# Fitting a minibinder to a CoA-binding domain

The site on this CoA-binding domain-containing protein from Bacteroidota poses a mixed chemical problem. Valine, proline and tyrosine offer nonpolar surface, but among them lie charged side chains and backbone groups that need partners if they are taken out of water. A 66-residue minibinder has to accommodate both. All structures here are computed models, and the binding outcomes are predictions drawn from them, not measurements.

Target: MSKKTLVLGASLKAERYSNIVIHRLRKYNVETVAIGLRPGTIDDVAIDTDLVPYEDVDTVTLYLNPQRQEPYYEYILSLNPNRVIFNPGTENPTFYKKLQNDGVEVEVACTLVMLGTKQY

Starting binder: SDEEIVLAILKRAALENPSYRDRVEEVLREAKSTEDMAEFLRENFSKREQGRFYHEQFGFPFDDDQ

Co-folded model of the target and the binder:
Amino acid sequence: MSKKTLVLGASLKAERYSNIVIHRLRKYNVETVAIGLRPGTIDDVAIDTDLVPYEDVDTVTLYLNPQRQEPYYEYILSLNPNRVIFNPGTENPTFYKKLQNDGVEVEVACTLVMLGTKQY
Amino acid sequence: SDEEIVLAILKRAALENPSYRDRVEEVLREAKSTEDMAEFLRENFSKREQGRFYHEQFGFPFDDDQ
Repeated sequence: MSKKTLVLGASLKAERYSNIVIHRLRKYNVETVAIGLRPGTIDDVAIDTDLVPYEDVDTVTLYLNPQRQEPYYEYILSLNPNRVIFNPGTENPTFYKKLQNDGVEVEVACTLVMLGTKQY
Repeated sequence: SDEEIVLAILKRAALENPSYRDRVEEVLREAKSTEDMAEFLRENFSKREQGRFYHEQFGFPFDDDQ
């Protein structure tokens, strides 16, 4: 219950980091919601294909390159998260400024590493 | 596993930072748990560095399935 997490850019392919991270979040009992291009289920988490206005999202973890992030800027801000995590390959300084202006913490880090080292 | 993650980061960190080599070897010898190794990482490297070390050690490209 502590860090309800939206995985944005979720994949049904088991070898993808965005798939692996959902399994690891659920292993640690983190409440998890997921958005991706293809509907499906990973562990007990359904992939939504619409911009669902989830309540009480603490953390958004990004698995989208910077170009693909642009359509989601306002959506992510509308969720009022406490932090957004930019995994390797998703770094986006333009978006950092928007998030920081709204009081949202920016973390440039690998979510899997944070989970595995008790830094999540 | 969490241990595999931490060991991968330590291995890469020692390769890139020779000044840490002796300290990393000591941690690997003396650690009684994954937590001891994770504490060393938290104290000596930023989250960004840890993430980079992990991805470089395994060689997995970031993959945007979108």

At the start, the binder's first and third helices meet the target around V113 and T117, with salt bridges from binder D2 to target R24 and from binder E35 to target K118. The fourth helix lies along target E107 to V113, and an acidic tail reaches target K13, R16 and R68. Every substitution is in the binder, and each candidate is built on and compared with the best design so far.

## Candidate 1: D2→F

D2→F is predicted to impair binding. In the first helix, aspartate forms a salt bridge with target R24, hydrogen-bonds to Y28 and touches G116. Phenylalanine rests against G116 and T117 but can make neither polar bond, and the added packing apparently does not compensate.

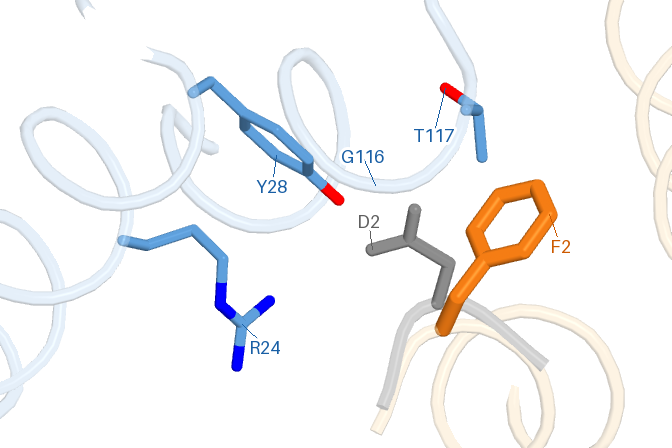
D2→F near target R24, Y28, G116 and T117, with the old side chain gray, the new one orange and target residues blue. The close-ups each come from a single predicted structure, whose polar contacts are dashed; the text goes by what most predictions agree on, which may be fewer bonds.

## Candidate 2: Q50→R, G51→P, D65→S

Together, Q50→R, G51→P and D65→S give a large predicted loss. Binder Q50 had hydrogen-bonded to target Q119, G51 sat just off P88, C110 and V113, and binder D65 paired with target K13 and R16. The candidate cannot be placed reliably. Proline could disrupt the fourth helix, though its effect is not isolated.

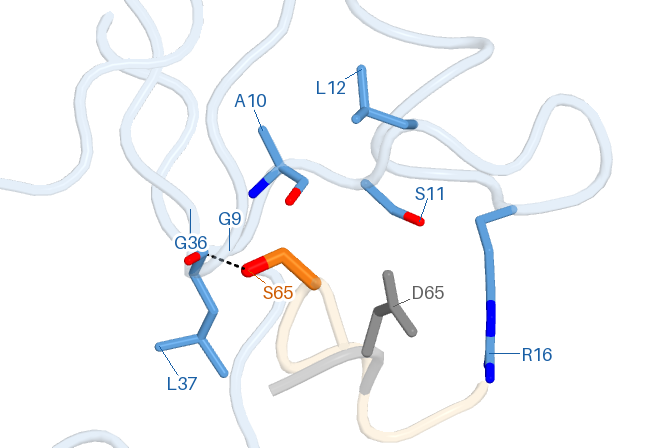
D65→S with target S11, L12, R16 and L37.

## Candidate 3: D2→Q, R48→H, H55→M

The combination of D2→Q, R48→H and H55→M comes out far behind in the prediction. Glutamine lacks the charge that paired with target R24. The other substitutions alter fourth-helix residues that lay against target V108 and against Y17, P88 and C110, respectively. Without a dependable model of the complex, I cannot divide the blame.

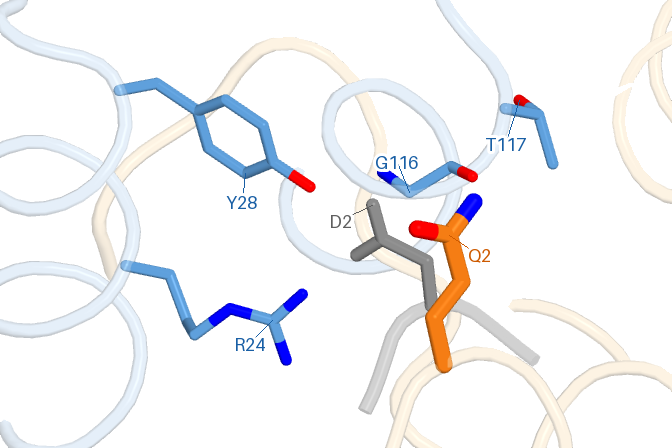
D2→Q, laid onto the earlier design's pose, with target R24, Y28, G116 and T117.

## Candidate 4: K47→F

On its own, K47→F is expected to hurt badly. This fourth-helix lysine runs its aliphatic stem past target M114 and Q119 and ends in a salt bridge with E107. With phenylalanine, the binder's position becomes uncertain. I infer that the spot needs a flexible, positively charged side chain.

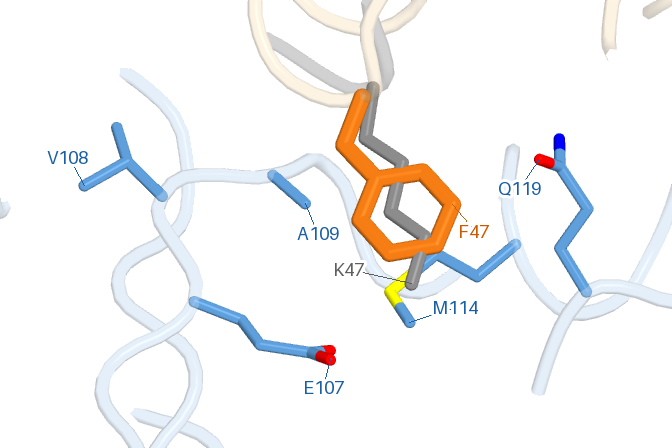
K47→F with target E107, M114 and Q119.

## Candidate 5: L41→Y, R42→Y, F60→M

L41→Y, R42→Y and F60→M are jointly far inferior by the score. In the third helix, L41 only grazed target T117, while R42 bonded to its backbone and lay against Q119. Binder F60, in the tail, leaned on target Y17. Two tyrosines may crowd the third helix, but no trustworthy arrangement emerges to show it.

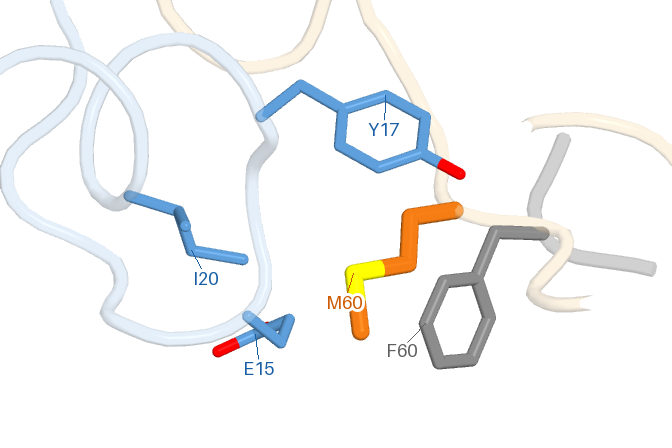
F60→M with target E15, Y17 and I20.

## Candidate 6: F62→I

F62→I leaves predicted binding about the same. The tail phenylalanine covers target Y63, P88, G89 and T90, and isoleucine keeps all but T90. Binder D65 also loses its salt bridge to target K13. A branched hydrophobe seems adequate here, but it offers no gain and is not kept.

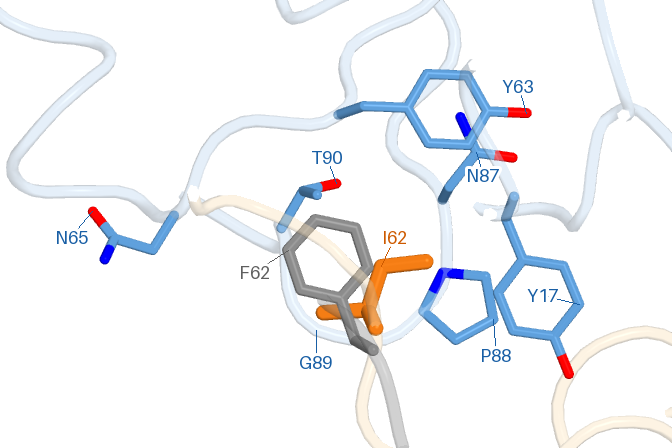
F62→I with target Y63, P88, G89 and T90.

## Candidate 7: E35→D, Y54→L

Pairing E35→D with Y54→L is a predicted loss. The shorter acid in the third helix still bridges to target K118 but no longer packs against it, while leucine in the fourth keeps tyrosine's contact with V113. In the tail, F62 shifts from target G89 toward Y17, N87 and C110, and binder D63 releases target R16. Either reduced packing or this rearrangement could be responsible.

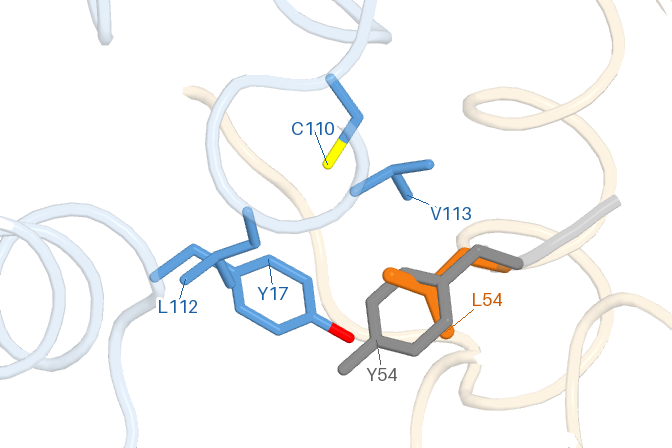
Y54→L with target Y17, C110, L112 and V113.

## Candidate 8: D2→T, R42→W

With D2→T and R42→W, the binder comes out behind in the prediction. Threonine cannot form the salt bridge to target R24, and tryptophan puts a rigid ring where arginine reached the backbone of T117. The modelled placement is unreliable, but the result again fits a preference for an acid at binder position 2.

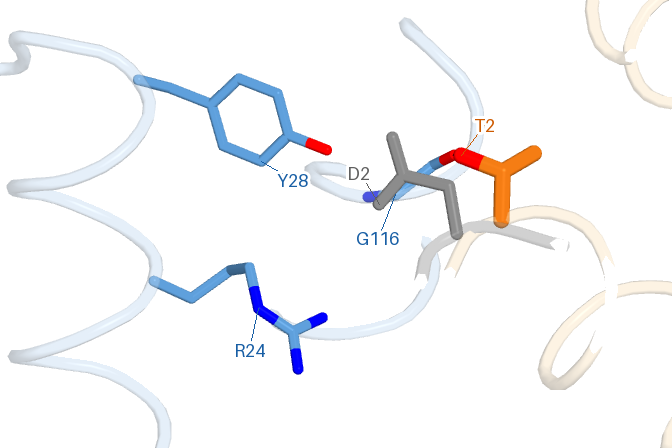
D2→T with target R24, Y28 and G116.

## Candidate 9: Q50→V, Q66→T

Q50→V with Q66→T is predicted to impair binding severely. Valine cannot hydrogen-bond to target Q119 and is less suited to a helix than glutamine. The binder's terminal Q66 had touched target G9 and made a backbone hydrogen bond with R68. No convincing complex results, so either substitution may contribute.

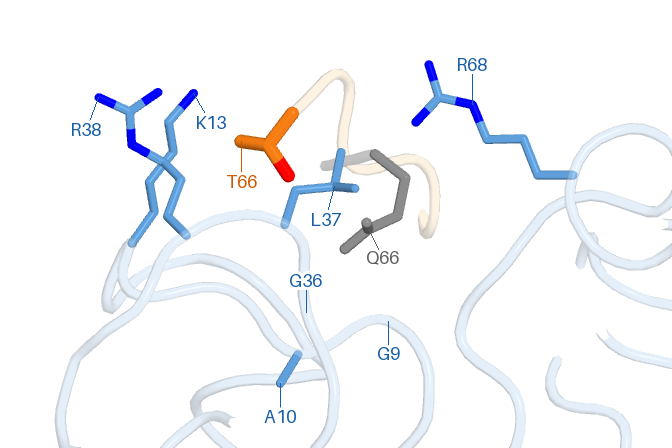
Q66→T with target G9, K13, L37 and R68.

## Candidate 10: Y54→E, F60→D, F62→I

Y54→E, F60→D and F62→I are expected to hurt as a set. Glutamate keeps contact with target V113 and adds packing and a hydrogen bond at Y17, but aspartate largely gives up phenylalanine's hold on Y17. Isoleucine trades target P88 for N65. Since F62→I alone was neutral, I suspect the new acids, which bring charge near nonpolar surface.

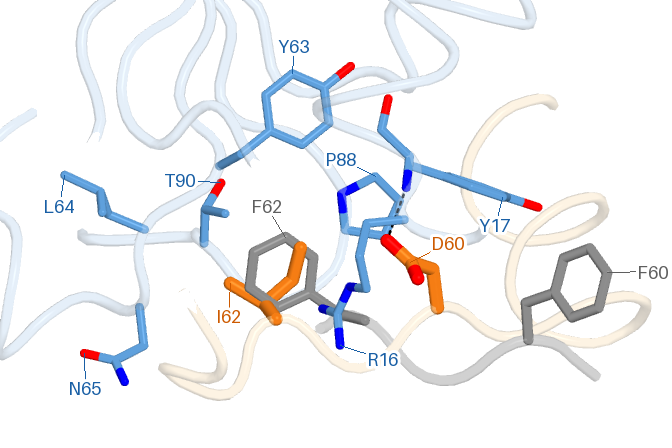
F62→I and F60→D with target R16, Y17, Y63, N65 and P88.

## Candidate 11: R42→K

The prediction is essentially unchanged by R42→K. Lysine still lies against target Q119 but loses the hydrogen bond to the T117 backbone. Meanwhile binder F62 moves toward target Y17 and N87, and binder D65 lets go of K13. That hydrogen bond therefore looks dispensable when a long basic side chain remains. The starting sequence is still the best design so far.

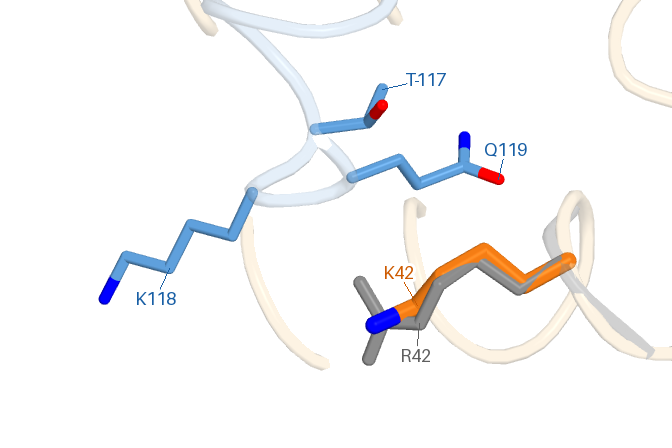
R42→K with target T117, K118 and Q119.

## Candidate 12: R48→A, F60→R

R48→A with F60→R is predicted to improve binding. Alanine keeps the contact with target V108 and adds a backbone-to-backbone hydrogen bond, perhaps because a small side chain lets the fourth helix approach more closely. Arginine only brushes target Y17, and binder F62 and D63 lose their contacts with G89 and R16, respectively. The new bond is a plausible cause, though neither substitution is tested alone. Both are carried forward.

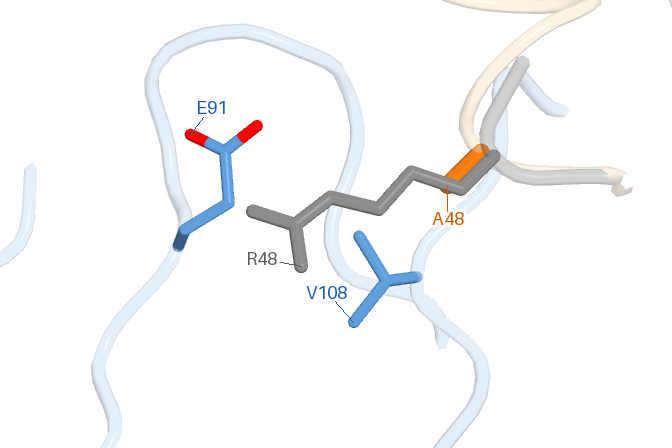
R48→A with target E91 and V108.

## Candidate 13: F58→Q

F58→Q is a predicted gain. Both side chains make only glancing contact with target Y17 from the fourth helix, so the local contacts do not explain it. Binder F62 does gain packing against target G89 and T90, and removing a poorly buried aromatic ring may be favorable in itself. Glutamine joins the best design so far.

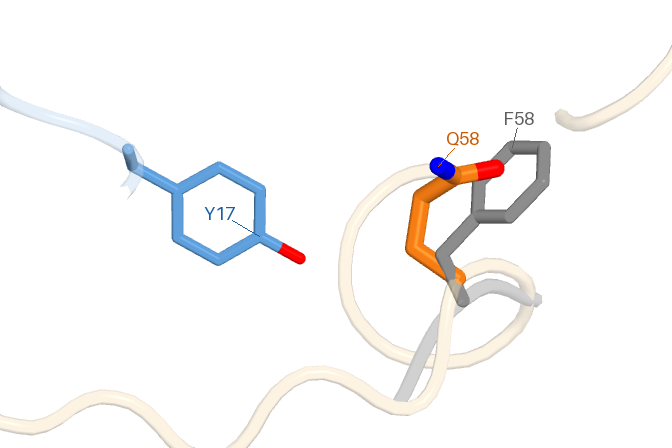
F58→Q beside target Y17.

## Candidate 14: G51→V, D64→S, Q66→E

G51→V, D64→S and Q66→E together fall far behind in the prediction. Valine packs against target A109, C110 and V113, where glycine hardly made contact. The tail, by now loosely engaged at these positions, puts serine against target L64 and glutamate against L37 and S11, with a hydrogen bond to the latter.

Binder D2 and R60 gain contacts too, but I9 leaves target V113, E35 loses its salt bridge to K118, and K47 leaves Q119. Valine may be wedging the helices away from their established positions, although the tail substitutions cannot be excluded.

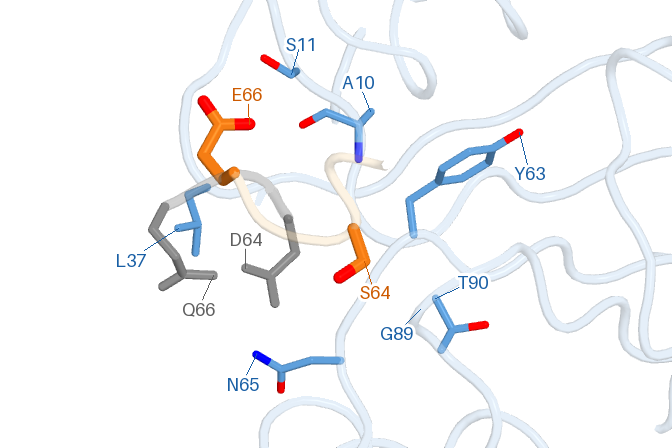
Q66→E and D64→S with target S11, L37, Y63 and N65.

## Candidate 15: K47→R, A48→I

The candidate carrying K47→R and A48→I is inferior by the score. Arginine preserves the salt bridge to target E107 and the packing on A109 and Q119, and adds a hydrogen bond to Q119. Isoleucine still touches V108 but, like the original arginine at 48, lacks the backbone hydrogen bond. Bulk at binder position 48 is thus the likelier problem.

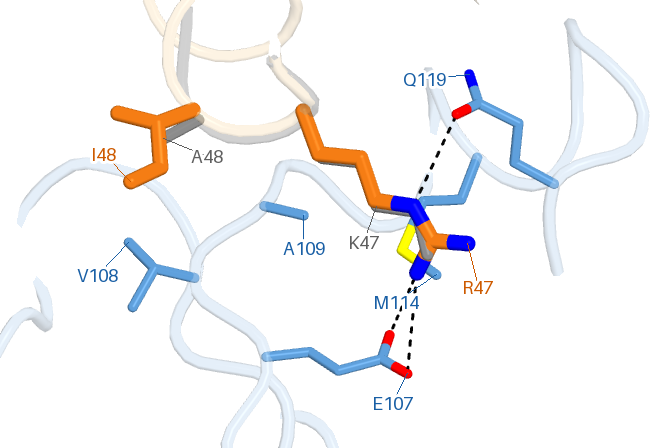
K47→R and A48→I with target E107, V108, A109 and Q119.

## Candidate 16: I9→L, Q50→V

A large predicted loss follows I9→L and Q50→V. Leucine reshapes a first-helix residue that rested on target V113, and valine again removes the hydrogen-bonding partner of Q119. The binder's placement is unresolved. Every candidate replacing Q50 has fared much worse, which points to that glutamine, though it is never changed alone.

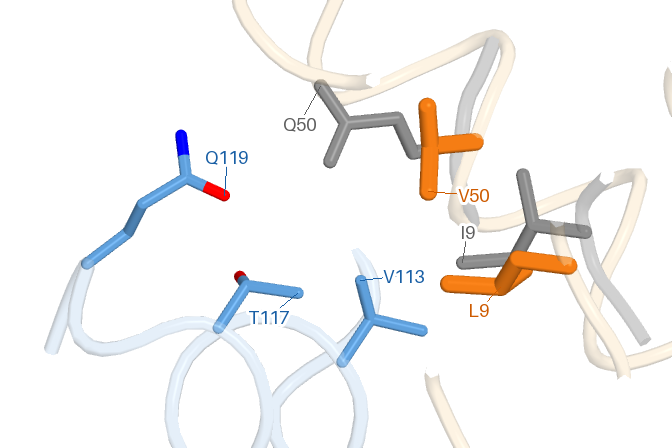
Q50→V and I9→L with target V113, T117 and Q119.

## Candidate 17: G51→A, H55→A, D63→A

G51→A, H55→A and D63→A are expected to help. Binder A51 packs against target A109 and C110, and alanine generally stabilizes a helix relative to glycine. A55 keeps P88 but gives up Y17 and C110. Binder A63 exchanges a backbone hydrogen bond with target R16 for packing on N65.

Binder Q58 and R60 now both hydrogen-bond to target Y17, possibly using room vacated by histidine. Binder K47, Y54 and F62 lose packing on target A109, L112 and Y63, respectively. All three alanines are kept, with their individual contributions unknown.

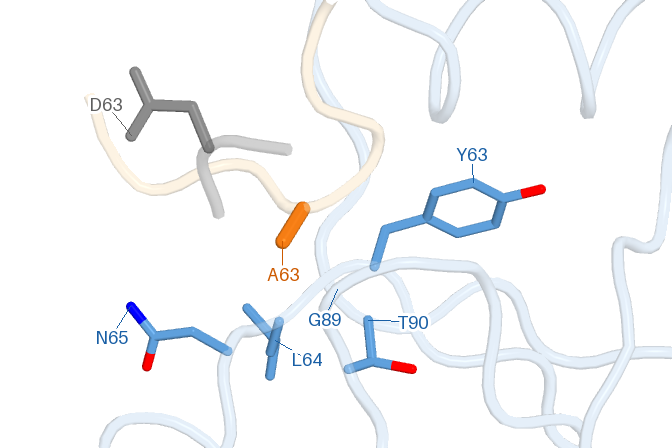
D63→A, with the old binder laid onto the new pose, near target Y63, L64, N65 and G89.

## The resulting design

Candidate 17 is the best overall, carrying R48→A, G51→A, H55→A, F58→Q, F60→R and D63→A. It is far superior to the start by the score, and its interface is modelled with confidence.

Final binder: SDEEIVLAILKRAALENPSYRDRVEEVLREAKSTEDMAEFLRENFSKAEQARFYAEQQGRPFADDQ

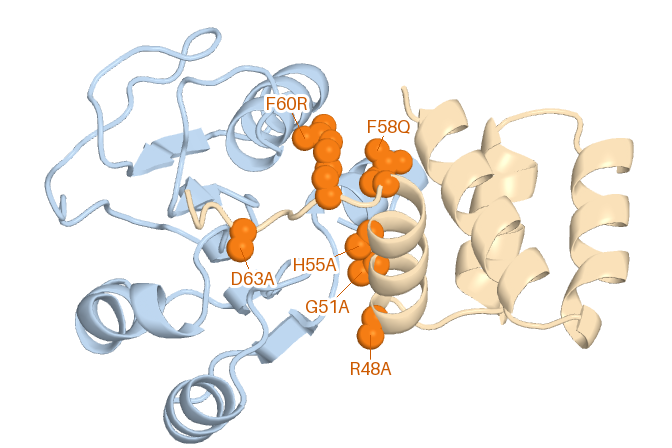
The whole final complex, with the target pale blue, the binder pale orange and side chains that differ from the start as orange spheres.

## What this target wants from a binder

The predictions favor charged anchors around a closely fitting fourth helix. The clearest cases are an acid at binder position 2 for target R24 and Y28, and a long basic side chain at 47 for target E107. Phenylalanine is expected to hurt at either. On less direct evidence, keep binder Q50 for target Q119 and E35 for K118. Position 42 accepts arginine or lysine.

Along target V108 to C110 and P88, the favored design has alanine at binder positions 48, 51 and 55, although these arrive in combinations. Binder I5, I9 and Y54 cover target V113, while polar side chains at 58 and 60 hydrogen-bond to target Y17. Position 62 suits a hydrophobe near target P88, and the shifting tail seems able to spare some of its salt bridges.

The predictions argue for caution with branched bulk at 48 or 51, proline within the fourth helix, aromatics at 42, and acids at 54 and 60 together. They reward close fit with the anchors intact more consistently than they reward added contacts.